# Refining a nanobody against an ABM domain-containing protein

The target is an ABM domain-containing protein from Actinomycetota, possibly one domain of a longer chain.

Target sequence: MMATQVVRHFSSAVDPSDVDRVRRLFLEDVRPAFAGLPGCLGIELLINVTSNAGGLVDGMAMSRWESREAMDDALASRGVQEALVRITQFLRQEPVTRTFEVTA

Starting nanobody: EVQLQESGGGLVQAGGSLRLSCAASGSIFSSKNMGWYRQAPGKQREVVAVILKDDTTIYVDSVKGRFTISRDNAKNTVYLQMNSLKPEDTAVYYCNVLEGFDLRAREWGKGTLVTVSS

This is the structural model for those sequences.
């Protein structure tokens, strides 16, 4: 029997002038840090294209996992924490995280 | 519930040193990733240094080489040794537990003020 998959959202906002730099950091550091971890089904960087407030660009890292346990282990890992520290230096809002079970 | 208490801040001249302490209550200390954060006036709180449960340390670029995070499991305490302090390091410093990806796992304490004069 397969464990229930989960999806995690990590949301924040960045200065418009940093968007390209953040995108490159994601591709070069964040995605590789996640890709080799057990149970990671992928991670994507999303940017809000319909509304942004306060002169900032809203964005979200969305990751998918085979199980809650795999996600928790991965998020505590050195590689992910190193990537997180690098990206948080660009965030202009305290990040908001949510985790969802995939039920359908 | 874990409570965290920061201490060791003060006024110091640029180039000086301070050592901050974070005393934790309860038994979570050795099994958790811990972090130091700071909030300068008018700015959001930002991570400064992280120590993982395996004692791996990670620093933001602006403090690498100058700050050292460490911990003493017997005293249930996390430290931040700050050397070569700059006026830009002026902030209220906080510690907290990192749960997974989240930078905030518990309520924040009052922090400890570090003021670096030029």
């Amino acid at each position: 029997m397969m464990a229930t998959q989960v999806v995690r959202h990590f949301s924040s906002a960045v200065d418009p002038s940093d968007v390209d730099r953040v995108r490159r950091l994601f591709l070069e550091d964040v995605r590789p840090a996640f890709a080799g971890l057990p149970g990671c089904l992928g991670i994507e960087l999303l940017i809000n294209v319909t509304s942004n407030a306060g002169g900032l660009v809203d964005g979200m890292a969305m990751s998918r996992w085979e199980s809650r346990e795999a996600m928790d282990d991965a998020l505590a890992s050195r590689g992910v924490q190193e990537a997180l520290v690098r990206i948080t230096q660009f965030l202009r809002q305290e990040p908001v995280t949510r985790t969802f079970e995939v039920t359908a | 519930e874990v409570q965290l208490q920061e201490s060791g801040g003060g006024l110091v001249q640029a180039g000086g040193s301070l050592r901050l302490s974070c005393a934790a209550s309860g038994s979570i200390f050795s099994s958790k990733n811990m972090g130091w954060y700071r909030q300068a006036p008018g700015k959001q709180r930002e991570v400064v240094a992280v120590i993982l449960k395996d004692d791996t340390t990670i620093y933001v670029d602006s403090v690498k080489g100058r700050f050292t995070i460490s911990r003493d499991n017997a005293k249930n305490t996390v430290y931040l040794q700050m050397n070569s302090l700059k006026p830009e390091d002026t902030a209220v410093y906080y510690c907290n537990v990192l749960e997974g990806f989240d930078l905030r796992a518990r309520e924040w304490g009052k922090g400890t003020l570090v003021t670096v004069s030029s």

The site includes a helical stretch of the target from L75 to Q89, a loop from L91 to P95, and strand residues R8, F10, V96 and T97. The starting binder meets the helical stretch with CDR2 residues L52, T56 and I58, and with framework residues V60 and D61. Its framework Q44 holds the target loop. From CDR3, F101 lies against a hydrophobic patch and D102 reaches target R8 and T97. Nanobody numbering is sequential along the chain.

All structures and binding effects here are computed, not measured. Each variant is built on the best design so far, the incumbent, and compared with it.

## 1. I58L and R104T

Relative to the starting design, I58L with R104T is predicted to leave binding about the same. Leucine rests on target Q81, E82 and V85 just as isoleucine does, as suits two aliphatic side chains of equal size. Neither arginine nor threonine at binder position 104 makes a steady contact. Neither substitution is kept.

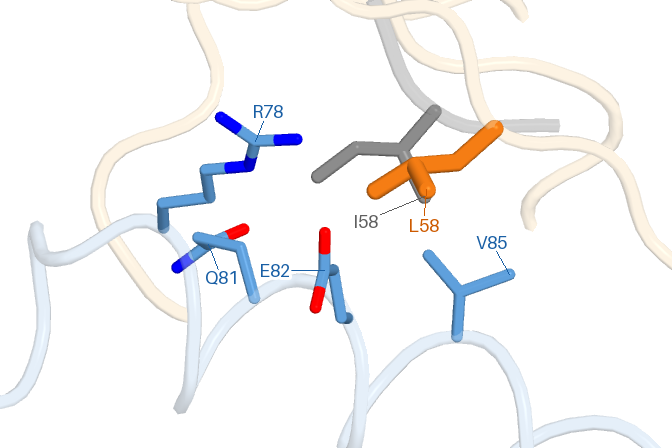
I58L beside target R78, Q81, E82 and V85, with the old side chain gray, the new one orange and target residues blue. The close-ups each come from a single predicted structure, whose polar contacts are dashed; some don't hold up in repeat predictions, and the text doesn't count them.

## 2. R104N

There is reason to expect that R104N makes binding neither stronger nor weaker. Asparagine hydrogen-bonds to the backbone of target T97, where arginine had no lasting partner. An amide suits exposed strand backbone, but this bond brings no clear gain, and the starting design stays.

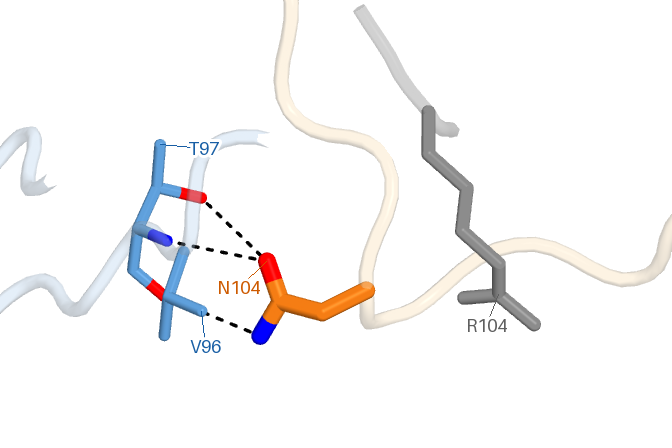
R104N near target V96 and T97, with the old binder laid onto the new pose.

## 3. T56G

On a quick pass, T56G seems to help predicted binding. Threonine leans on target R78, whereas glycine hardly reaches it. Binder T57 gains a backbone hydrogen bond to R78, while binder D61 loses its own to target Q89. Removing the side chain may let CDR2 settle differently against the helix in this design. T56G is carried forward.

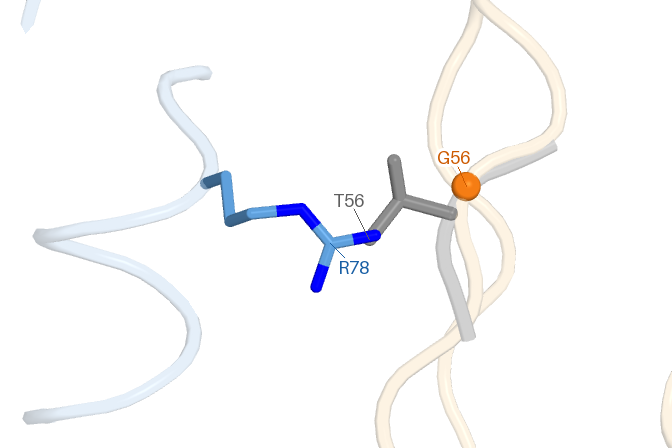
T56G next to target R78.

## 4. L52Y

Relative to the incumbent, L52Y is predicted to make the interaction much weaker. Leucine in CDR2 sits against target R78 and Q81; with tyrosine, no reliable pose emerges. The long, rigid ring may not fit there, though without a pose this is only an inference. L52 stays.

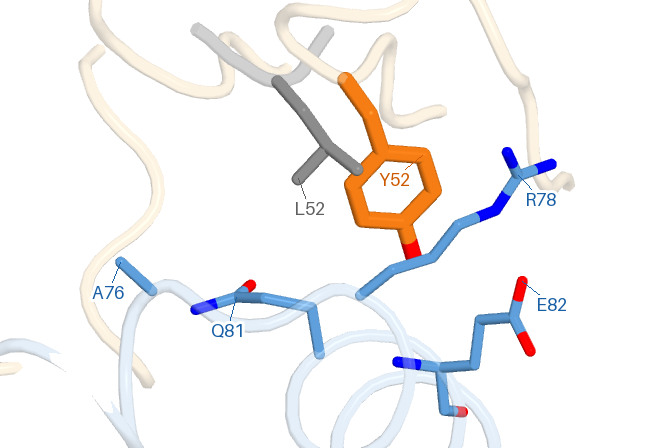
L52Y with target A76, R78, Q81 and E82.

## 5. G56A and Y59W

There is reason to expect that G56A with Y59W weakens binding. Alanine restores side-chain contact with target R78, but binder T57 loses its backbone bond to that residue. Tryptophan, like tyrosine, only grazes target V85. Either substitution could be responsible, and both are dropped.

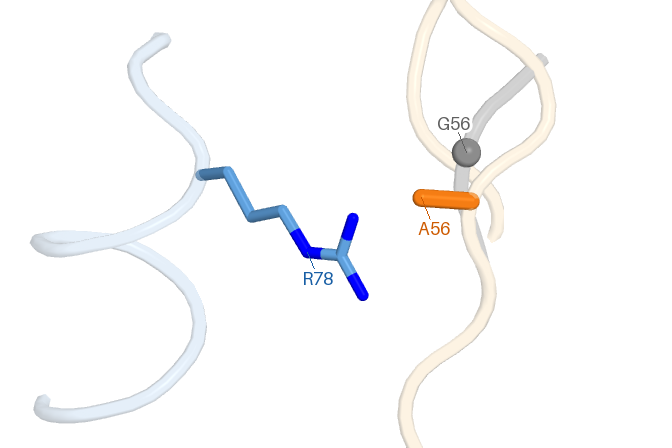
G56A beside target R78.

## 6. E99N and R104N

At first look, E99N with R104N seems to improve predicted binding. In CDR3, E99 has no steady contact, while N99 brushes target R8, D72, L75 and A76. R104 lies on target V96 in the incumbent; N104 keeps that contact and hydrogen-bonds to T97, including its backbone. Binder D61 regains its bond to target Q89, and binder F101 picks up target V85.

Removing a negative charge near target D72 may help. R104N alone was neutral earlier, which hints at E99N or the combination, but neither is isolated here. Both are carried forward.

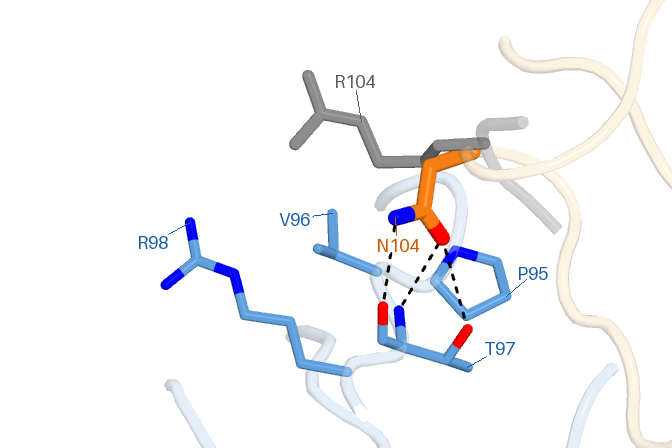
R104N alongside target P95, V96, T97 and R98.

## 7. T57P and N104S

Compared with the incumbent, T57P with N104S makes the modelled interaction weaker. Proline preserves the backbone bond to target R78, and binder D55 and G56 add a salt bridge and a backbone bond to it, respectively. Serine, however, only skims target P95, V96 and T97, losing asparagine's hydrogen bonds. It may be too short, though proline could also strain CDR2. The incumbent stands.

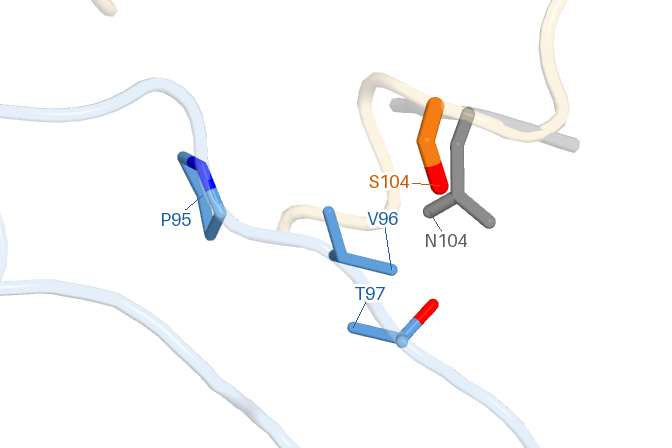
N104S with target P95, V96 and T97.

## 8. L98E and L103F

L98E with L103F can be expected to strengthen binding. Binder L98 presses on target Q81, which glutamate scarcely meets. Phenylalanine covers target E94 and P95 as leucine did, and aromatic rings often stack well on proline. Binder R45 gains a backbone bond to target E94, and binder D102 settles against target T97. Binder Q44 loses its bond to E94, and binder T57 its bond to target R78. The credit cannot be divided, and both substitutions are kept.

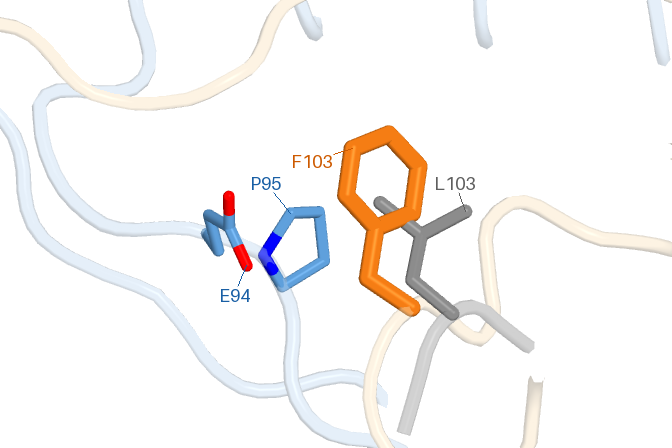
L103F against target E94 and P95.

## 9. V50E and F101G

A quick assessment of V50E with F101G suggests severe harm to predicted binding. No dependable pose remains. Binder F101 had covered target L84, V85 and T88, and glycine offers nothing to replace the ring. V50E also puts a charge where valine lightly touched target Q81 and V85. Lost hydrophobic packing is a plausible cause, but is not tested alone. Both are discarded.

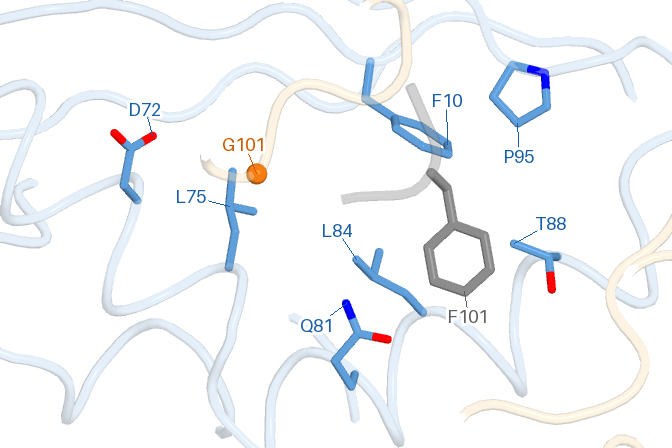
F101G laid onto the earlier design's pose, among target residues including F10, L75, L84 and T88.

## 10. G56T

Relative to the incumbent, G56T makes the predicted interaction neither stronger nor weaker. Threonine again rests on target R78. Glycine's earlier advantage thus appears to depend on context, perhaps because the binder T57 bond that accompanied it has since gone. G56 remains.

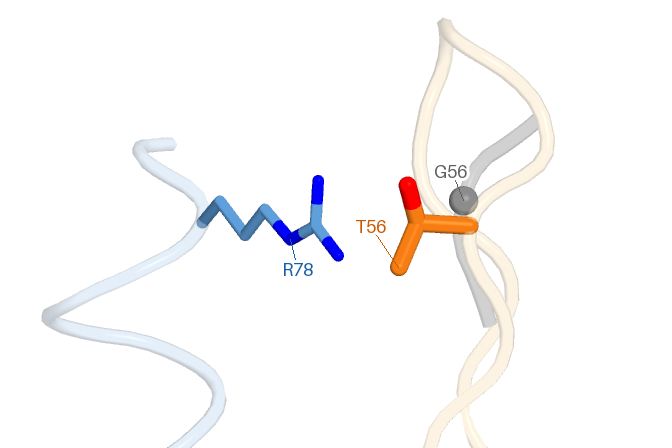
G56T beside target R78.

## 11. L52I and G56A

There is reason to expect that L52I with G56A makes binding much weaker. Locally little changes: isoleucine still contacts target R78 and Q81, and alanine hardly touches R78. Farther away, binder N33 and R45 lose hydrogen bonds to target A76 and E94, respectively, and binder F101 leaves target L84. Isoleucine's branch near the backbone might shift the binder, but alanine could also contribute. Neither is kept.

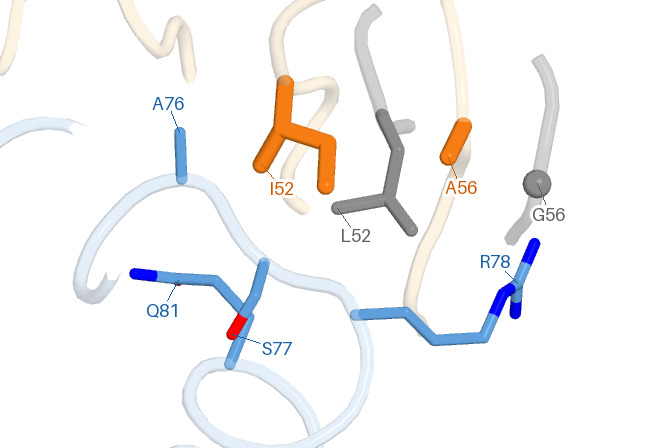
L52I and G56A near target A76, S77, R78 and Q81.

## 12. I58Y and E98T

On first inspection, I58Y with E98T seems very damaging to predicted binding. Binder I58 lies across target Q81, E82 and V85, while binder E98 just reaches Q81. The variant has no trustworthy pose, so contacts cannot show which substitution is responsible. The incumbent is retained.

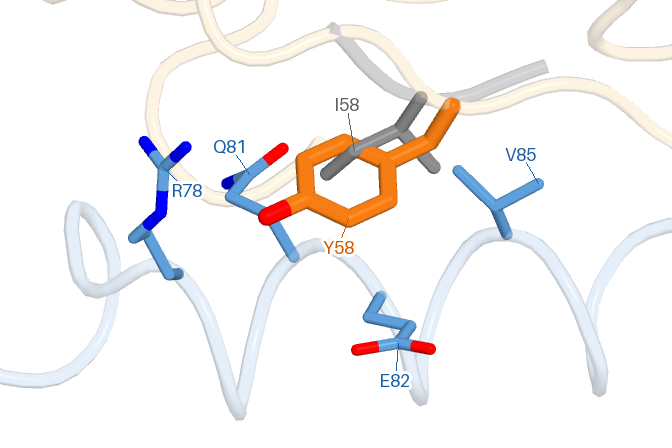
I58Y with target R78, Q81, E82 and V85.

## 13. E98P and N104P

Against the incumbent, E98P with N104P is predicted to weaken the interaction greatly. P98 still grazes target Q81, but P104 gives up target V96 and the backbone bond to T97. Binder R45 and G100 lose backbone bonds to target E94 and R8, respectively, and target V85 trades binder F101 for V47. Proline restricts the backbone and cannot donate a hydrogen bond, so the pair may distort CDR3. Both are dropped.

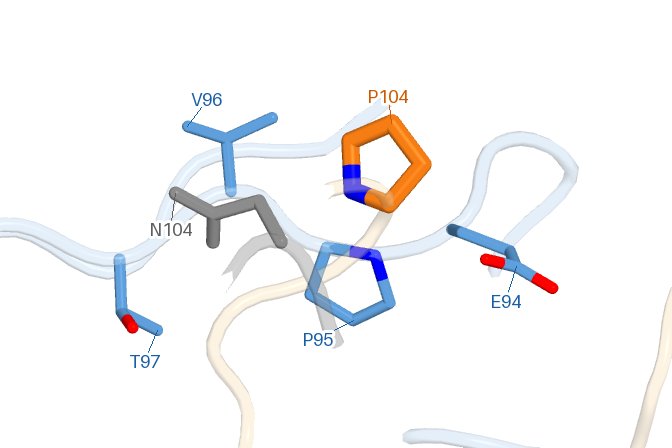
N104P near target E94, P95, V96 and T97.

## 14. G56T and N104D

G56T with N104D is expected to leave binding about where it is. Threonine contacts target R78 as before. Aspartate stays on target V96 and exchanges the T97 backbone bond for a salt bridge with target R98. One polar anchor may simply stand in for another. The incumbent is unchanged.

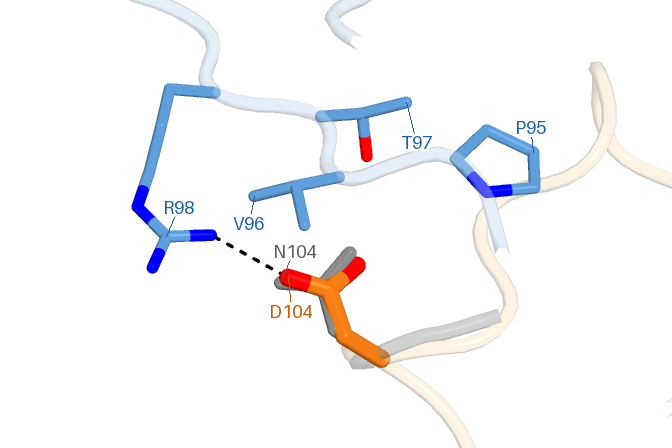
N104D with target P95, V96, T97 and R98.

## 15. N99V and G100D

A quick pass on N99V with G100D points to much poorer predicted binding. Valine loses asparagine's light contacts with target R8 and L75, while aspartate keeps the backbone bond to R8. Binder R45 loses its salt bridge to target E94, and binder N104 its bond to the target T97 backbone. Gains from binder V47 on target V85 and binder T57 on target R78 apparently do not compensate. CDR3 may need glycine's flexibility or a polar residue at 99. Neither substitution is kept.

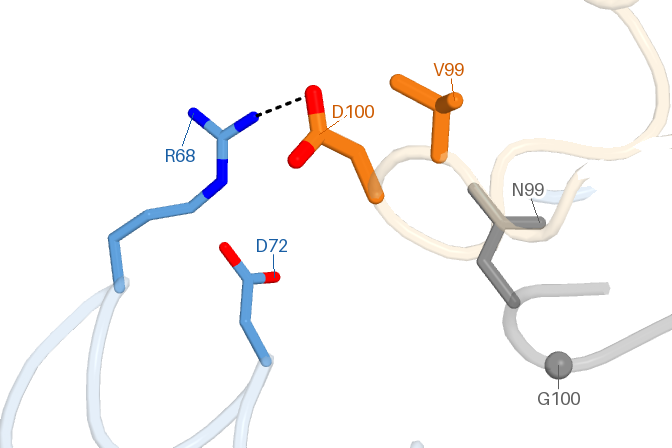
G100D and N99V near target R68 and D72, with the old binder laid onto the new pose.

## 16. I58Y

Relative to the incumbent, I58Y alone makes the computed interaction far weaker. Isoleucine's contacts with target Q81, E82 and V85 give way to an unresolved pose. Tyrosine is therefore enough to explain variant 12, leaving E98T unjudged. Since leucine was tolerated in variant 1, the space probably favors a compact aliphatic side chain. I58 stays.

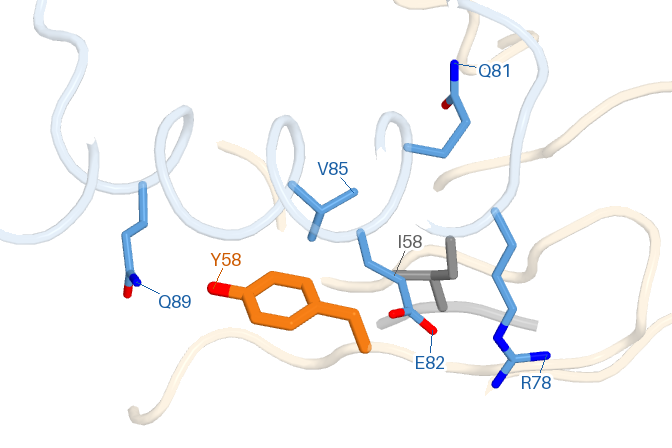
I58Y beside target R78, Q81, E82, V85 and Q89.

## 17. N33L

There is reason to expect that N33L weakens binding sharply. This CDR1 asparagine hydrogen-bonds to the backbone of target A76. Leucine rests on A76 and Q81 but cannot make that bond. Binder R45 and G100 also lose backbone bonds to target E94 and R8, respectively, and binder N104 leaves target V96. The amide may help position the whole binder, and N33 is retained.

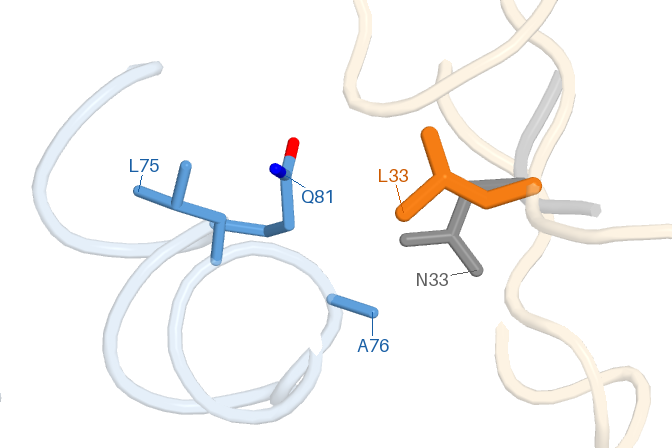
N33L against target L75, A76 and Q81.

## 18. T57D and E98Y

At a glance, T57D with E98Y seems to hurt predicted binding badly. Binder T57 and E98 make only glancing contacts, with target R78 and Q81 respectively, yet replacing them leaves no credible pose. Those contacts do not explain the result, although crowding by tyrosine is conceivable. Both are discarded.

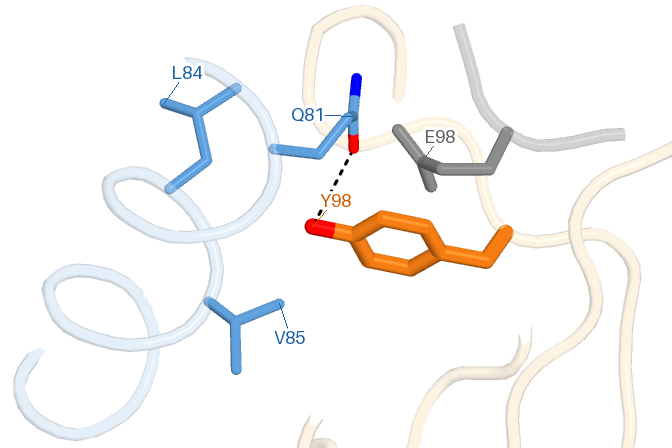
E98Y near target Q81, L84 and V85.

## The final design

The best design overall is variant 8, which carries T56G, L98E, E99N, L103F and R104N. It is predicted to bind far better than the starting nanobody, and its interface is modelled with confidence.

Final nanobody: EVQLQESGGGLVQAGGSLRLSCAASGSIFSSKNMGWYRQAPGKQREVVAVILKDDGTIYVDSVKGRFTISRDNAKNTVYLQMNSLKPEDTAVYYCNVENGFDFNAREWGKGTLVTVSS

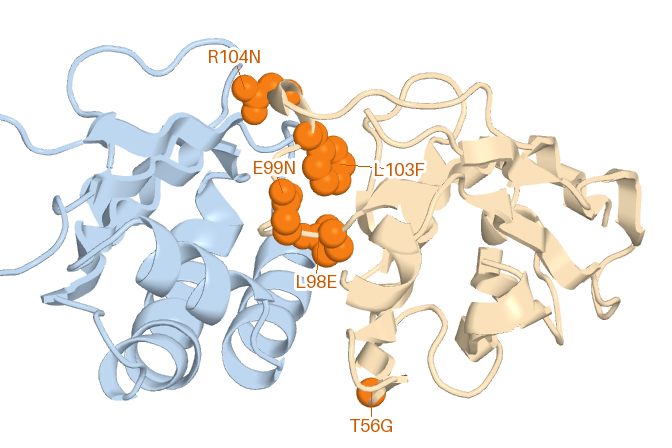
The final complex, with the target pale blue, the binder pale orange and side chains that differ from the start as orange spheres.

## What this target wants from a binder

Along the target's helical stretch, the predictions favor compact aliphatic side chains: binder L52 against R78 and Q81, and isoleucine, or possibly leucine, at binder position 58 against Q81, E82 and V85. They also favor an amide at binder position 33 for the target A76 backbone. Binder F101 supplies hydrophobic cover for target L84, V85 and T88. Glycine and threonine serve about equally at position 56 in the final design.

At the target's loop and strands, the favored arrangement places binder F103 on E94 and P95, binder D102 on T97, and the binder G100 backbone against R8. Binder position 104 suits asparagine or aspartate, resting on target V96 and bonding to T97 or R98. Binder E98 and N99 arrived in favorable pairs, so their separate value is uncertain. The framework contributes too, with Q44 and R45 holding target L91 to E94, and V60 and D61 meeting target Q89.

The predictions argue most directly against tyrosine at binder positions 52 or 58 and leucine at 33. With less certainty, because the evidence comes from paired substitutions, they discourage removing the F101 ring, putting prolines at 98 and 104, and replacing N99 and G100. Overall, they favor keeping the backbone hydrogen bonds at A76, E94 and T97 of the target over adding bulk against its helix.